User: The target is large ribosomal subunit protein eL20 from a Candidatus Bathyarchaeota archaeon.

Target sequence: METLNVKVFRVAGEVRKPTTKIRFNLRVRSVKAEDAVEQVLSELGGRYKAKRFEIKIERVEEEPQQP

Starting nanobody, numbered sequentially along the chain: QVQLVESGGGPVEAGGSLRLSCAASGRTAGNANFAWFRQAPGKEREFLSVLWWKVNYTSIADSVKGRFTMSRDPAKITVYLQMNGLKPEDTAVYYCAAKRNSASWNVRNPDDYDDWGQGTQVTVSS

This is the structural model for those sequences.
């Protein structure tokens, strides 16, 4: 089975450190939006040492697929 | 469809605390993500907090950060809003909302949510 229908999600928000705010707008490949959110949380944790409570995800959008 | 029932509202003195509950039921309730909004008289619904159920991730609006906390009980498909340090400006009807499909979702936009509870009144006296 399994044809996994991989999509591109755009996940946007901010990393809120005590002294700075870092806006992000990331494109991730994923089957589901929840998985895209998990990937973004992990990426921001590695990139900015951001803890989950420091991350504010504001938008998740599936991008149209190109023919 | 997700059915949502809020409870825990009522009168409270300034500086006090309340814990709101939102019990979710229905066939797809376990796949939904949840948010709290509030609406004061004459104002638009204001986003307060969102919980991504599967990953147990929460985000909270700046206006209530440090005072309000969202959490869940996975055994009951229930989300909570703990409200501390309440102020008269927190007086509003508080709503629980569910998003069943996350594919196109602005968490701050009430129009993007699929299901809503009836609301529970919180009245903070000075």
């Amino acid at each position: 089975m399994e044809t996994l229908n991989v999509k591109v999600f755009r996940v946007a928000g901010e990393v809120r450190k005590p002294t700075t705010k870092i806006r992000f707008n990331l494109r991730v490949r994923s089957v589901k939006a929840e998985d895209a959110v998990e990937q973004v949380l992990s990426e921001l944790g590695g990139r900015y040492k951001a803890k989950r409570f420091e991350i504010k995800i504001e938008r998740v959008e599936e991008e149209p697929q190109q023919p | 469809q997700v059915q949502l029932v809020e409870s825990g509202g009522g009168p409270v003195e300034a500086g006090g605390s309340l814990r709101l509950s939102c019990a979710a039921s229905g066939r797809t309730a376990g796949n939904a993500n949840f948010a709290w909004f509030r609406q004061a008289p004459g104002k638009e619904r204001e986003f307060l907090s969102v919980l991504w159920w599967k990953v147990n991730y929460t985000s909270i609006a700046d206006s209530v950060k440090g005072r309000f906390t969202m959490s869940r009980d996975p055994a009951k498909i229930t989300v909570y809003l703990q409200m501390n340090g309440l102020k008269p400006e927190d007086t509003a009807v508080y709503y629980c909302a569910a998003k069943r499909n996350s594919a196109s979702w602005n968490v701050r936009n009430p129009d993007d949510y699929d299901d809503w509870g009836q609301g529970t009144q919180v009245t903070v006296s000075s």

Reply: All structures and binding outcomes here are computed predictions, and none comes from an experiment.

User: What does S104K do in the binder's CDR3?

Reply: It is predicted to improve binding. The starting design has no reliable placement on the target, whereas this variant settles with K104 grazing the target's V60 and E61. A positive side chain may suit this glutamate-rich strand, though such light contact is a thin explanation. S104K becomes the running best.

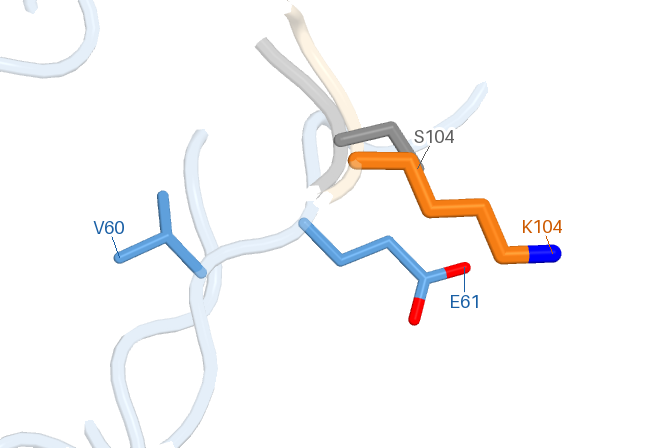
S104K beside the target's V60 and E61, with the old side chain gray, the new one orange and target residues blue. Throughout, dashed lines are the polar contacts of just the one model drawn; only those that persist from model to model count as bonds in the text.

User: How does K54Y, in CDR2, compare with that?

Reply: It ranks far lower. The binder's K54 lies against E34 on a target helix, and with tyrosine the complex becomes uncertain. Losing a positive charge beside an acidic patch could be responsible, as could fitting a rigid ring where a flexible chain was. K54 stays.

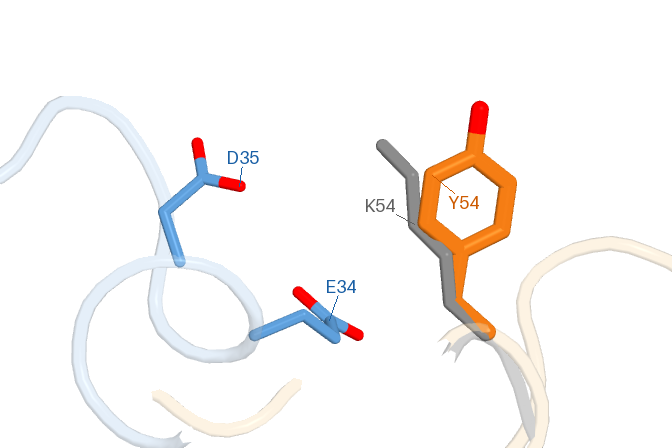
K54Y with the target's E34 and D35.

User: And A103V, back in CDR3?

Reply: That replacement is expected to hurt. The binder's A103 rests against the target's E62, and their backbones share a hydrogen bond. With valine there is no dependable docking. Its side chain branches right next to the backbone, which might crowd this close pairing, so alanine is kept.

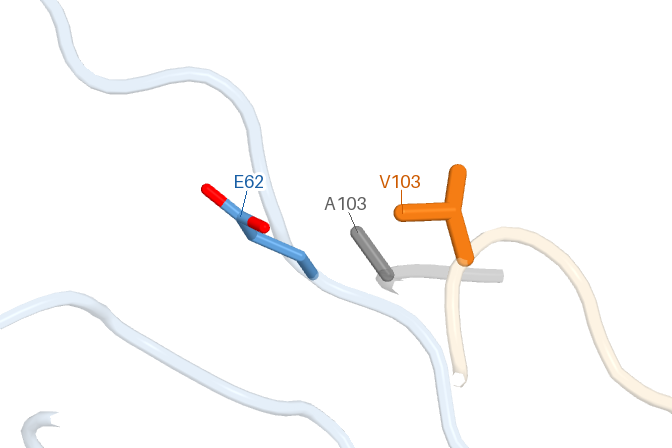
A103V with the target's E62.

User: What happens with Y57N in CDR2?

Reply: Binding is predicted to weaken. The binder's Y57 nestles against the target's L41, R52 and I57, and hydrogen-bonds to the backbone of target residues I55 and I57. The asparagine variant cannot be placed with confidence. Asparagine can form hydrogen bonds, but it probably lacks the reach and the broad nonpolar face that this site uses.

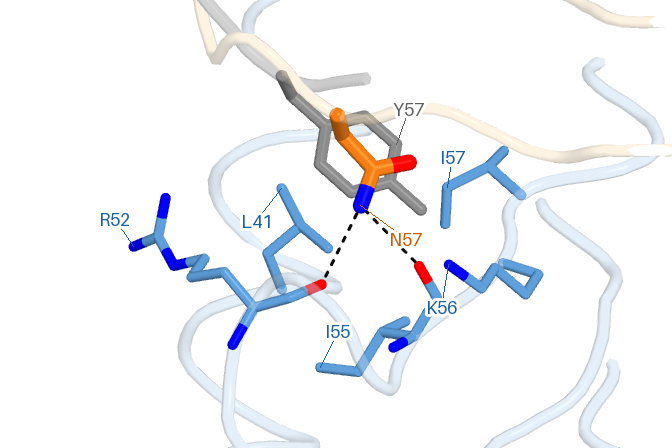
Y57N with the target's L41, R52, I55, K56 and I57.

User: What about Y57W at the same position?

Reply: It is computed to be strongly unfavorable, and again no clear binding arrangement emerges. Tryptophan offers plenty of aromatic surface, but it is wider and has no hydroxyl at its tip. I infer that it cannot reproduce tyrosine's combination of fit and hydrogen bonding. The running best still carries only S104K.

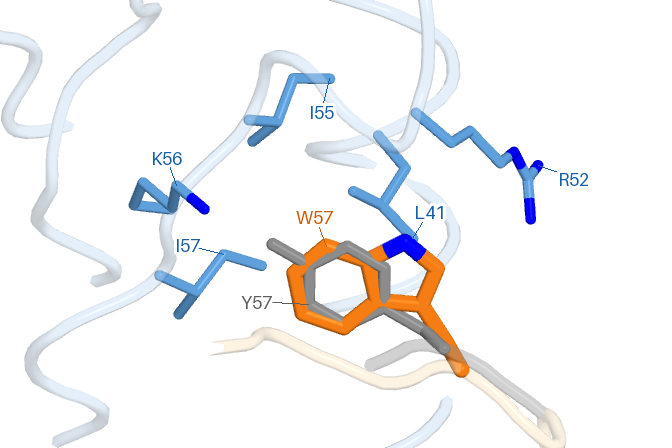
Y57W with the target's L41, R52, I55, K56 and I57.

User: How does V107I fare in CDR3?

Reply: This variant ranks much lower. The binder's V107 sits against the target's E58 and pairs with it backbone to backbone, as neighboring strands do. Isoleucine adds just a methylene group, yet the predicted complex loses its definition. Space beside that pairing may be tight, and valine remains.

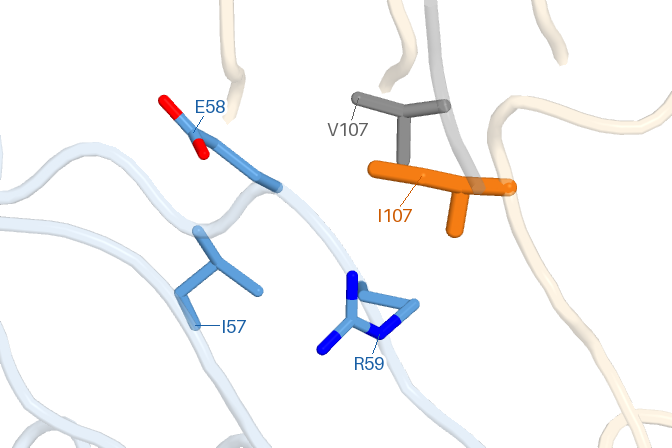
V107I with the target's I57, E58 and R59.

User: And R108T next door?

Reply: The ranking is essentially unchanged. The binder's R108 only brushes the target's E58, and threonine makes no consistent contact with the target. Although arginine and glutamate have opposite charges, this glancing encounter seems to contribute little. The replacement is not carried forward.

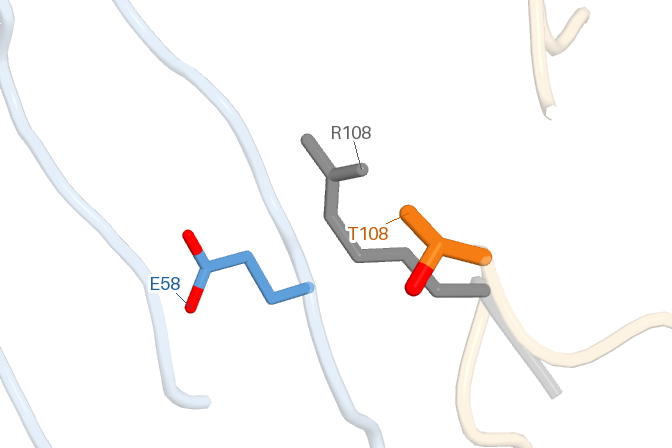
R108T with the target's E58.

User: What does A103K do?

Reply: It is computed to be about neutral. Like alanine, the binder's K103 lies against the target's E62 and keeps the backbone hydrogen bond. Elsewhere, binder K54 gains a salt bridge with target D35, without a net benefit. Since a long, unbranched side chain is tolerated, valine's difficulty here looks more like branching than size. A103 stays.

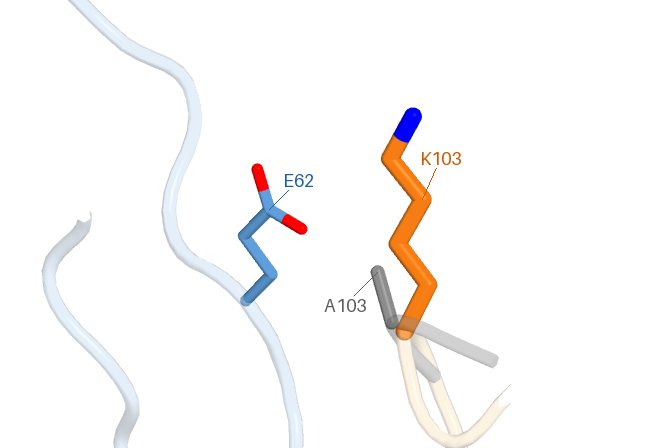
A103K with the target's E62.

User: In CDR1, what is the effect of N33E?

Reply: It is predicted to impair binding severely. The binder's N33 hydrogen-bonds to the target's E34, and the glutamate variant finds no convincing position. Asparagine's amide can donate a hydrogen bond to a carboxylate. A charged glutamate side chain cannot, and would probably repel E34 as well.

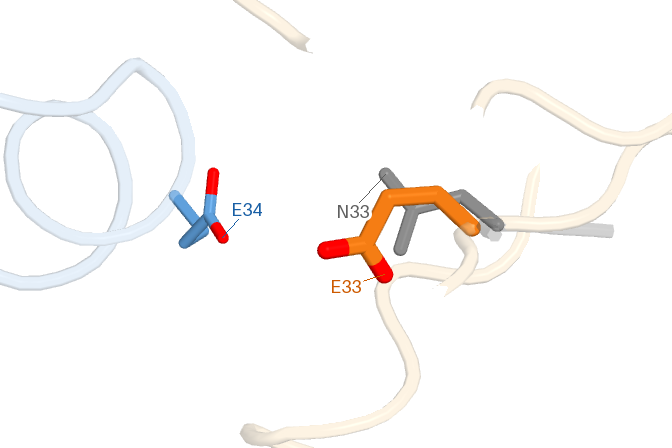
N33E with the target's E34.

User: How about V55L in CDR2?

Reply: That is predicted to strengthen binding greatly. The binder's V55 touches the target's E38 and makes a backbone hydrogen bond to target R52. Leucine gives up that bond but lies against both V37 and E38 on the target helix. Its longer reach plausibly buries more nonpolar surface around V37. The running best is now S104K/V55L.

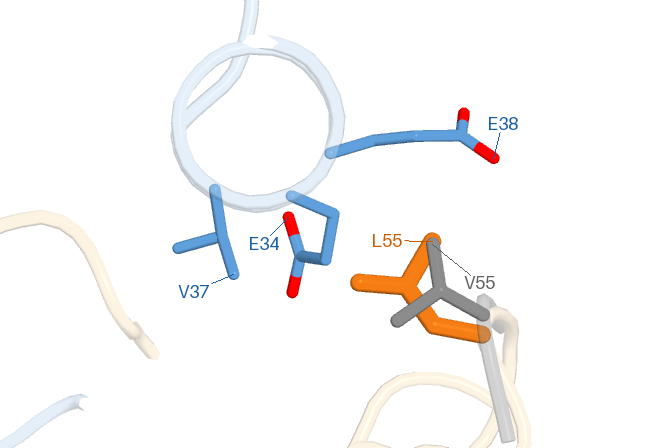
V55L with the target's E34, V37 and E38.

User: On that background, what does N33Y do?

Reply: It ranks far below the running best. The binder's N33 still hydrogen-bonds to the target's E34, while tyrosine leaves the docking unresolved. Tyrosine can donate a hydrogen bond too, but its hydroxyl sits much farther from the backbone. Together with N33E, this suggests a need for a compact donor.

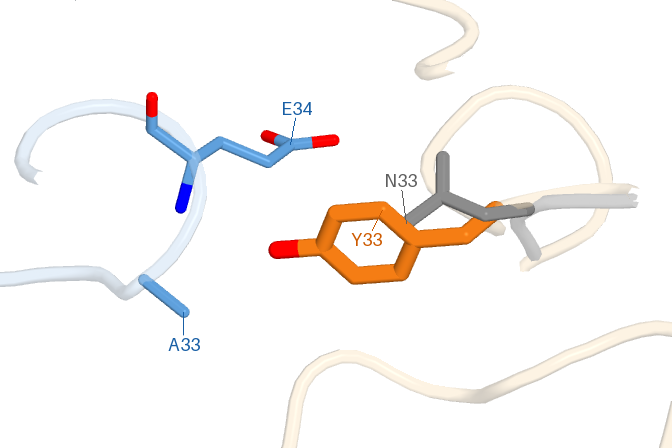
N33Y with the target's A33 and E34.

User: And Y57F?

Reply: It is expected to hurt considerably. The binder's F57 keeps tyrosine's contacts with the target's L41, R52 and I57 and also touches I55, but the hydrogen bonds to the backbone of target I55 and I57 disappear. Binder S59 picks up a bond to the backbone of target I57, which apparently does not compensate. Because the two side chains differ only by a hydroxyl, this is good evidence that the hydroxyl matters.

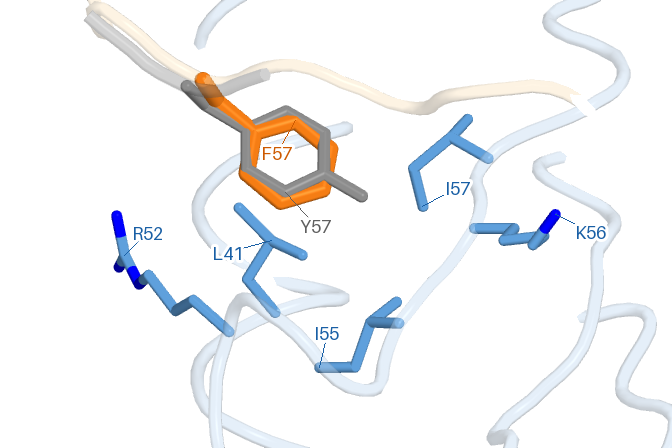
Y57F with the target's L41, R52, I55, K56 and I57.

User: What comes of K104I?

Reply: The variant ranks much lower. Isoleucine skims the target's V60 and E61 just as lysine does, so local contacts do not explain the gap. Farther away, binder S59 loses contact with target K56, and binder K65 comes close to that same positive residue. With serine also ranking below lysine, attraction to the acidic strand is a reasonable guess. K104 is retained.

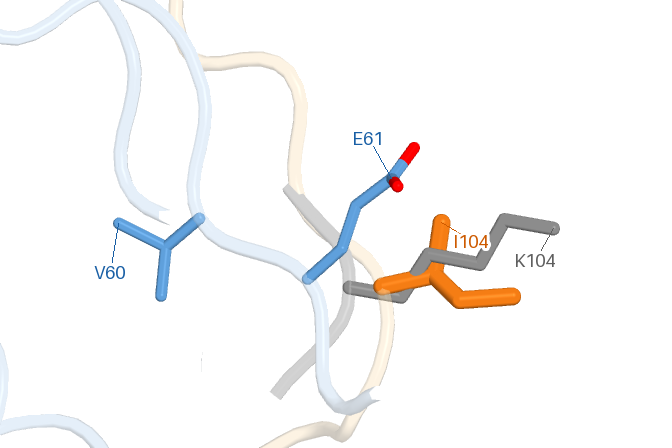
K104I with the target's V60 and E61.

User: What about W52F in CDR2?

Reply: It is computed to be highly unfavorable. The binder's W52 spans the target's E34 and V37 on the helix and V60 on the strand. Phenylalanine keeps V37 and V60 but trades E34 for target I57. Binder W105 gains contact with V60, while binder Y57 loses its bond to the backbone of target I57. Binder S59 also leaves target K56, and binder K65 approaches it. The smaller ring seems to let the whole interface shift, so tryptophan stays.

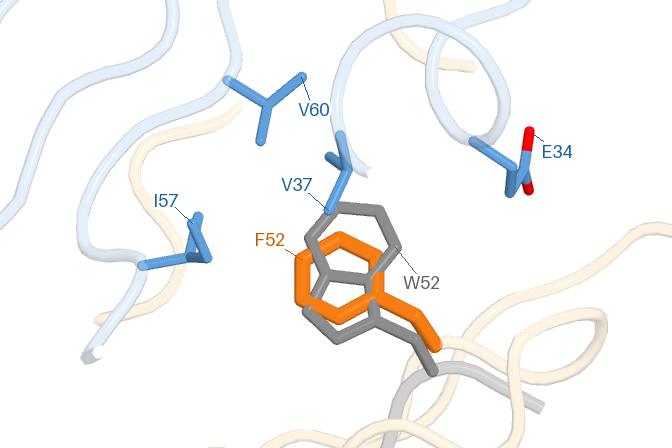
W52F with the target's E34, V37, I57 and V60.

User: How does Y57W do with V55L present?

Reply: It is predicted to weaken binding sharply. This time the variant has a defined position, with the binder's W57 against the target's V37, L41, R52, I55 and I57. Tyrosine's hydrogen bonds to the target backbone are gone, however, as is the contact between binder S59 and target K56. Broader packing appears to be a poor substitute for those bonds.

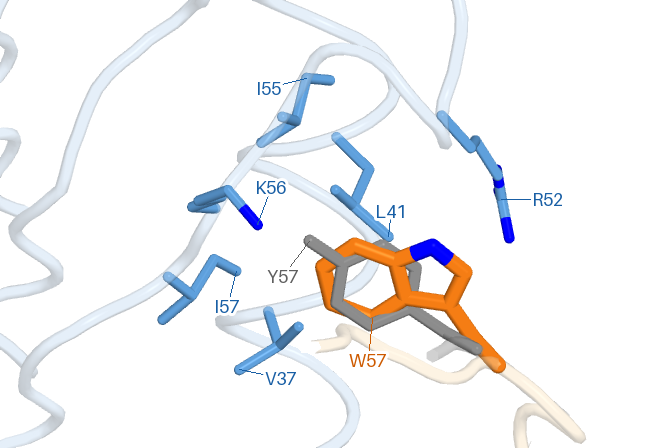
Y57W with the target's V37, L41, R52, I55, K56 and I57.

User: And Y57L?

Reply: It ranks lower. Of tyrosine's partners on the target, leucine retains only L41, and it makes none of the hydrogen bonds. Binder L55 gains a backbone hydrogen bond to target R52, which might soften the loss, though the contacts do not settle why leucine costs less than the aromatic replacements. The running best keeps Y57.

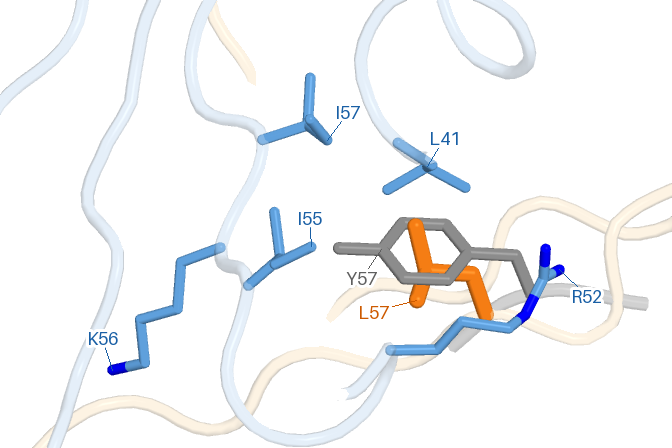
Y57L with the target's L41, R52, I55, K56 and I57.

User: What does V107Y do?

Reply: It is expected to hurt badly. Valine holds the binder's CDR3 against the target's E58, backbone hydrogen bond included, whereas the tyrosine variant has no trustworthy placement. Both larger side chains tried here have this effect, which supports the idea of limited room. V107 is kept.

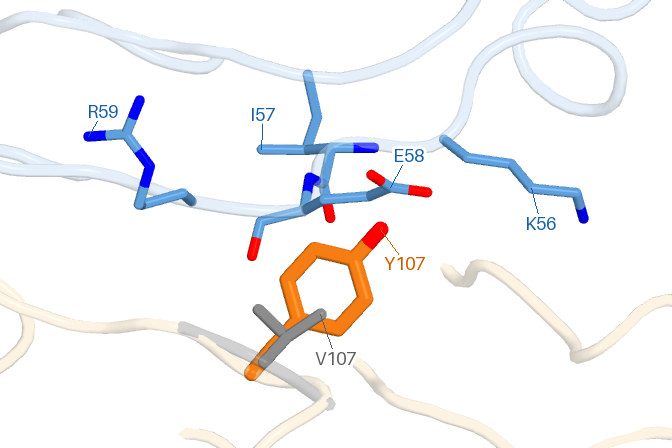
V107Y laid onto the earlier design's pose, with the target's K56, I57, E58 and R59.

User: How does W105F in CDR3 compare?

Reply: It is predicted to improve binding. Tryptophan and phenylalanine at this binder position both make a backbone-to-backbone hydrogen bond with the target's V60, so the contacts leave the gain unexplained. Perhaps the smaller ring sits more easily within the loop. The running best becomes S104K/V55L/W105F.

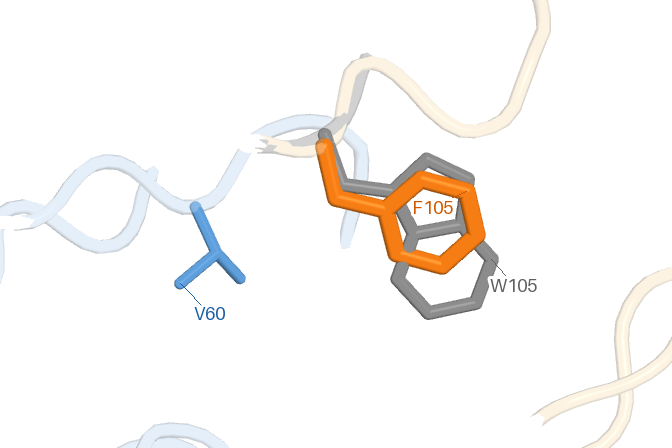
W105F with the target's V60.

User: And N33P?

Reply: It is computed to be very unfavorable. The binder's hydrogen bond to the target's E34 dwindles to a faint touch, since proline has no donor to offer. Binder Y57 also loses its bond to the backbone of target I57, and binder S59 loses contact with target K56. Proline's constrained backbone may spread the disturbance beyond CDR1. N33 stays.

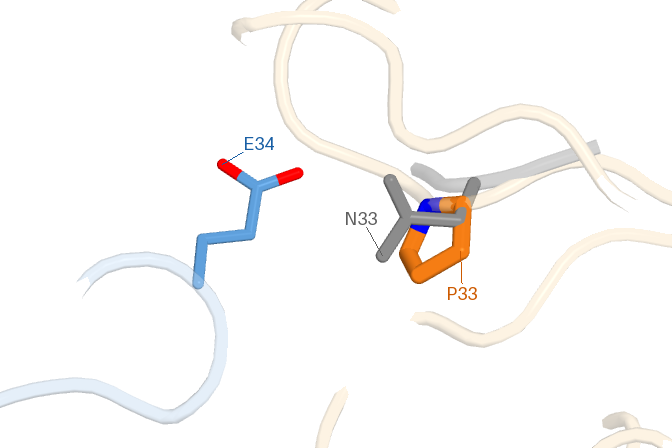
N33P with the target's E34.

User: Which design is best overall?

Reply: S104K/V55L/W105F ranks highest, far above the start, and its interface is predicted with confidence.

Final sequence: QVQLVESGGGPVEAGGSLRLSCAASGRTAGNANFAWFRQAPGKEREFLSVLWWKLNYTSIADSVKGRFTMSRDPAKITVYLQMNGLKPEDTAVYYCAAKRNSAKFNVRNPDDYDDWGQGTQVTVSS

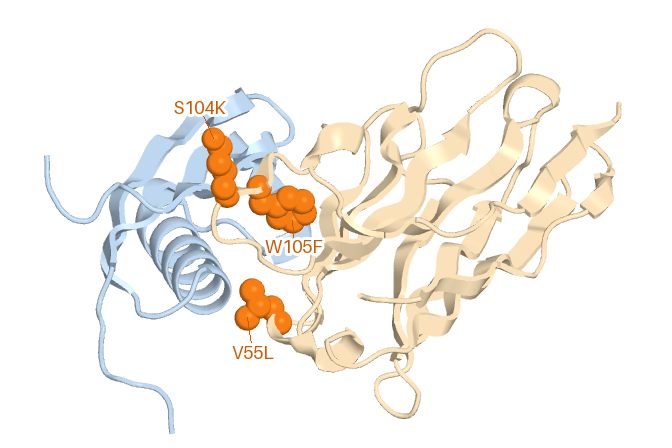
The whole final complex, with the target pale blue, the binder pale orange and side chains that differ from the start as orange spheres.

User: What does this target want from a binder?

Reply: The predictions favor a binder that covers the target's helix while pairing with the neighboring strand. On the helix side, binder position 33 needs a compact hydrogen-bond donor, asparagine, for target E34. Position 52 favors tryptophan's large ring across target E34, V37 and V60, and position 55 favors leucine reaching V37 and E38. Position 57 calls for tyrosine, whose ring meets target L41, R52 and I57 while its hydroxyl apparently bonds to the strand's backbone. Lysine ranks well above tyrosine at 54, even though it ends up near the target's positive K32.

Along the strand, binder A103, F105 and V107 make backbone hydrogen bonds with target E62, V60 and E58, respectively. The predictions favor alanine or lysine at 103, lysine at 104, phenylalanine over tryptophan at 105 and nothing larger than valine at 107, while 108 accepts threonine as readily as arginine. Binder S59 and the backbone of I60 also engage target K56, and framework D62 forms salt bridges with target R16 and K56, though no variant tests these positions.

The changes to avoid, by these predictions, are removing the hydroxyl at binder position 57, shrinking the ring at 52, adding branching at 103 or bulk at 107, making 104 nonpolar, and putting an acid, a large ring or proline at 33.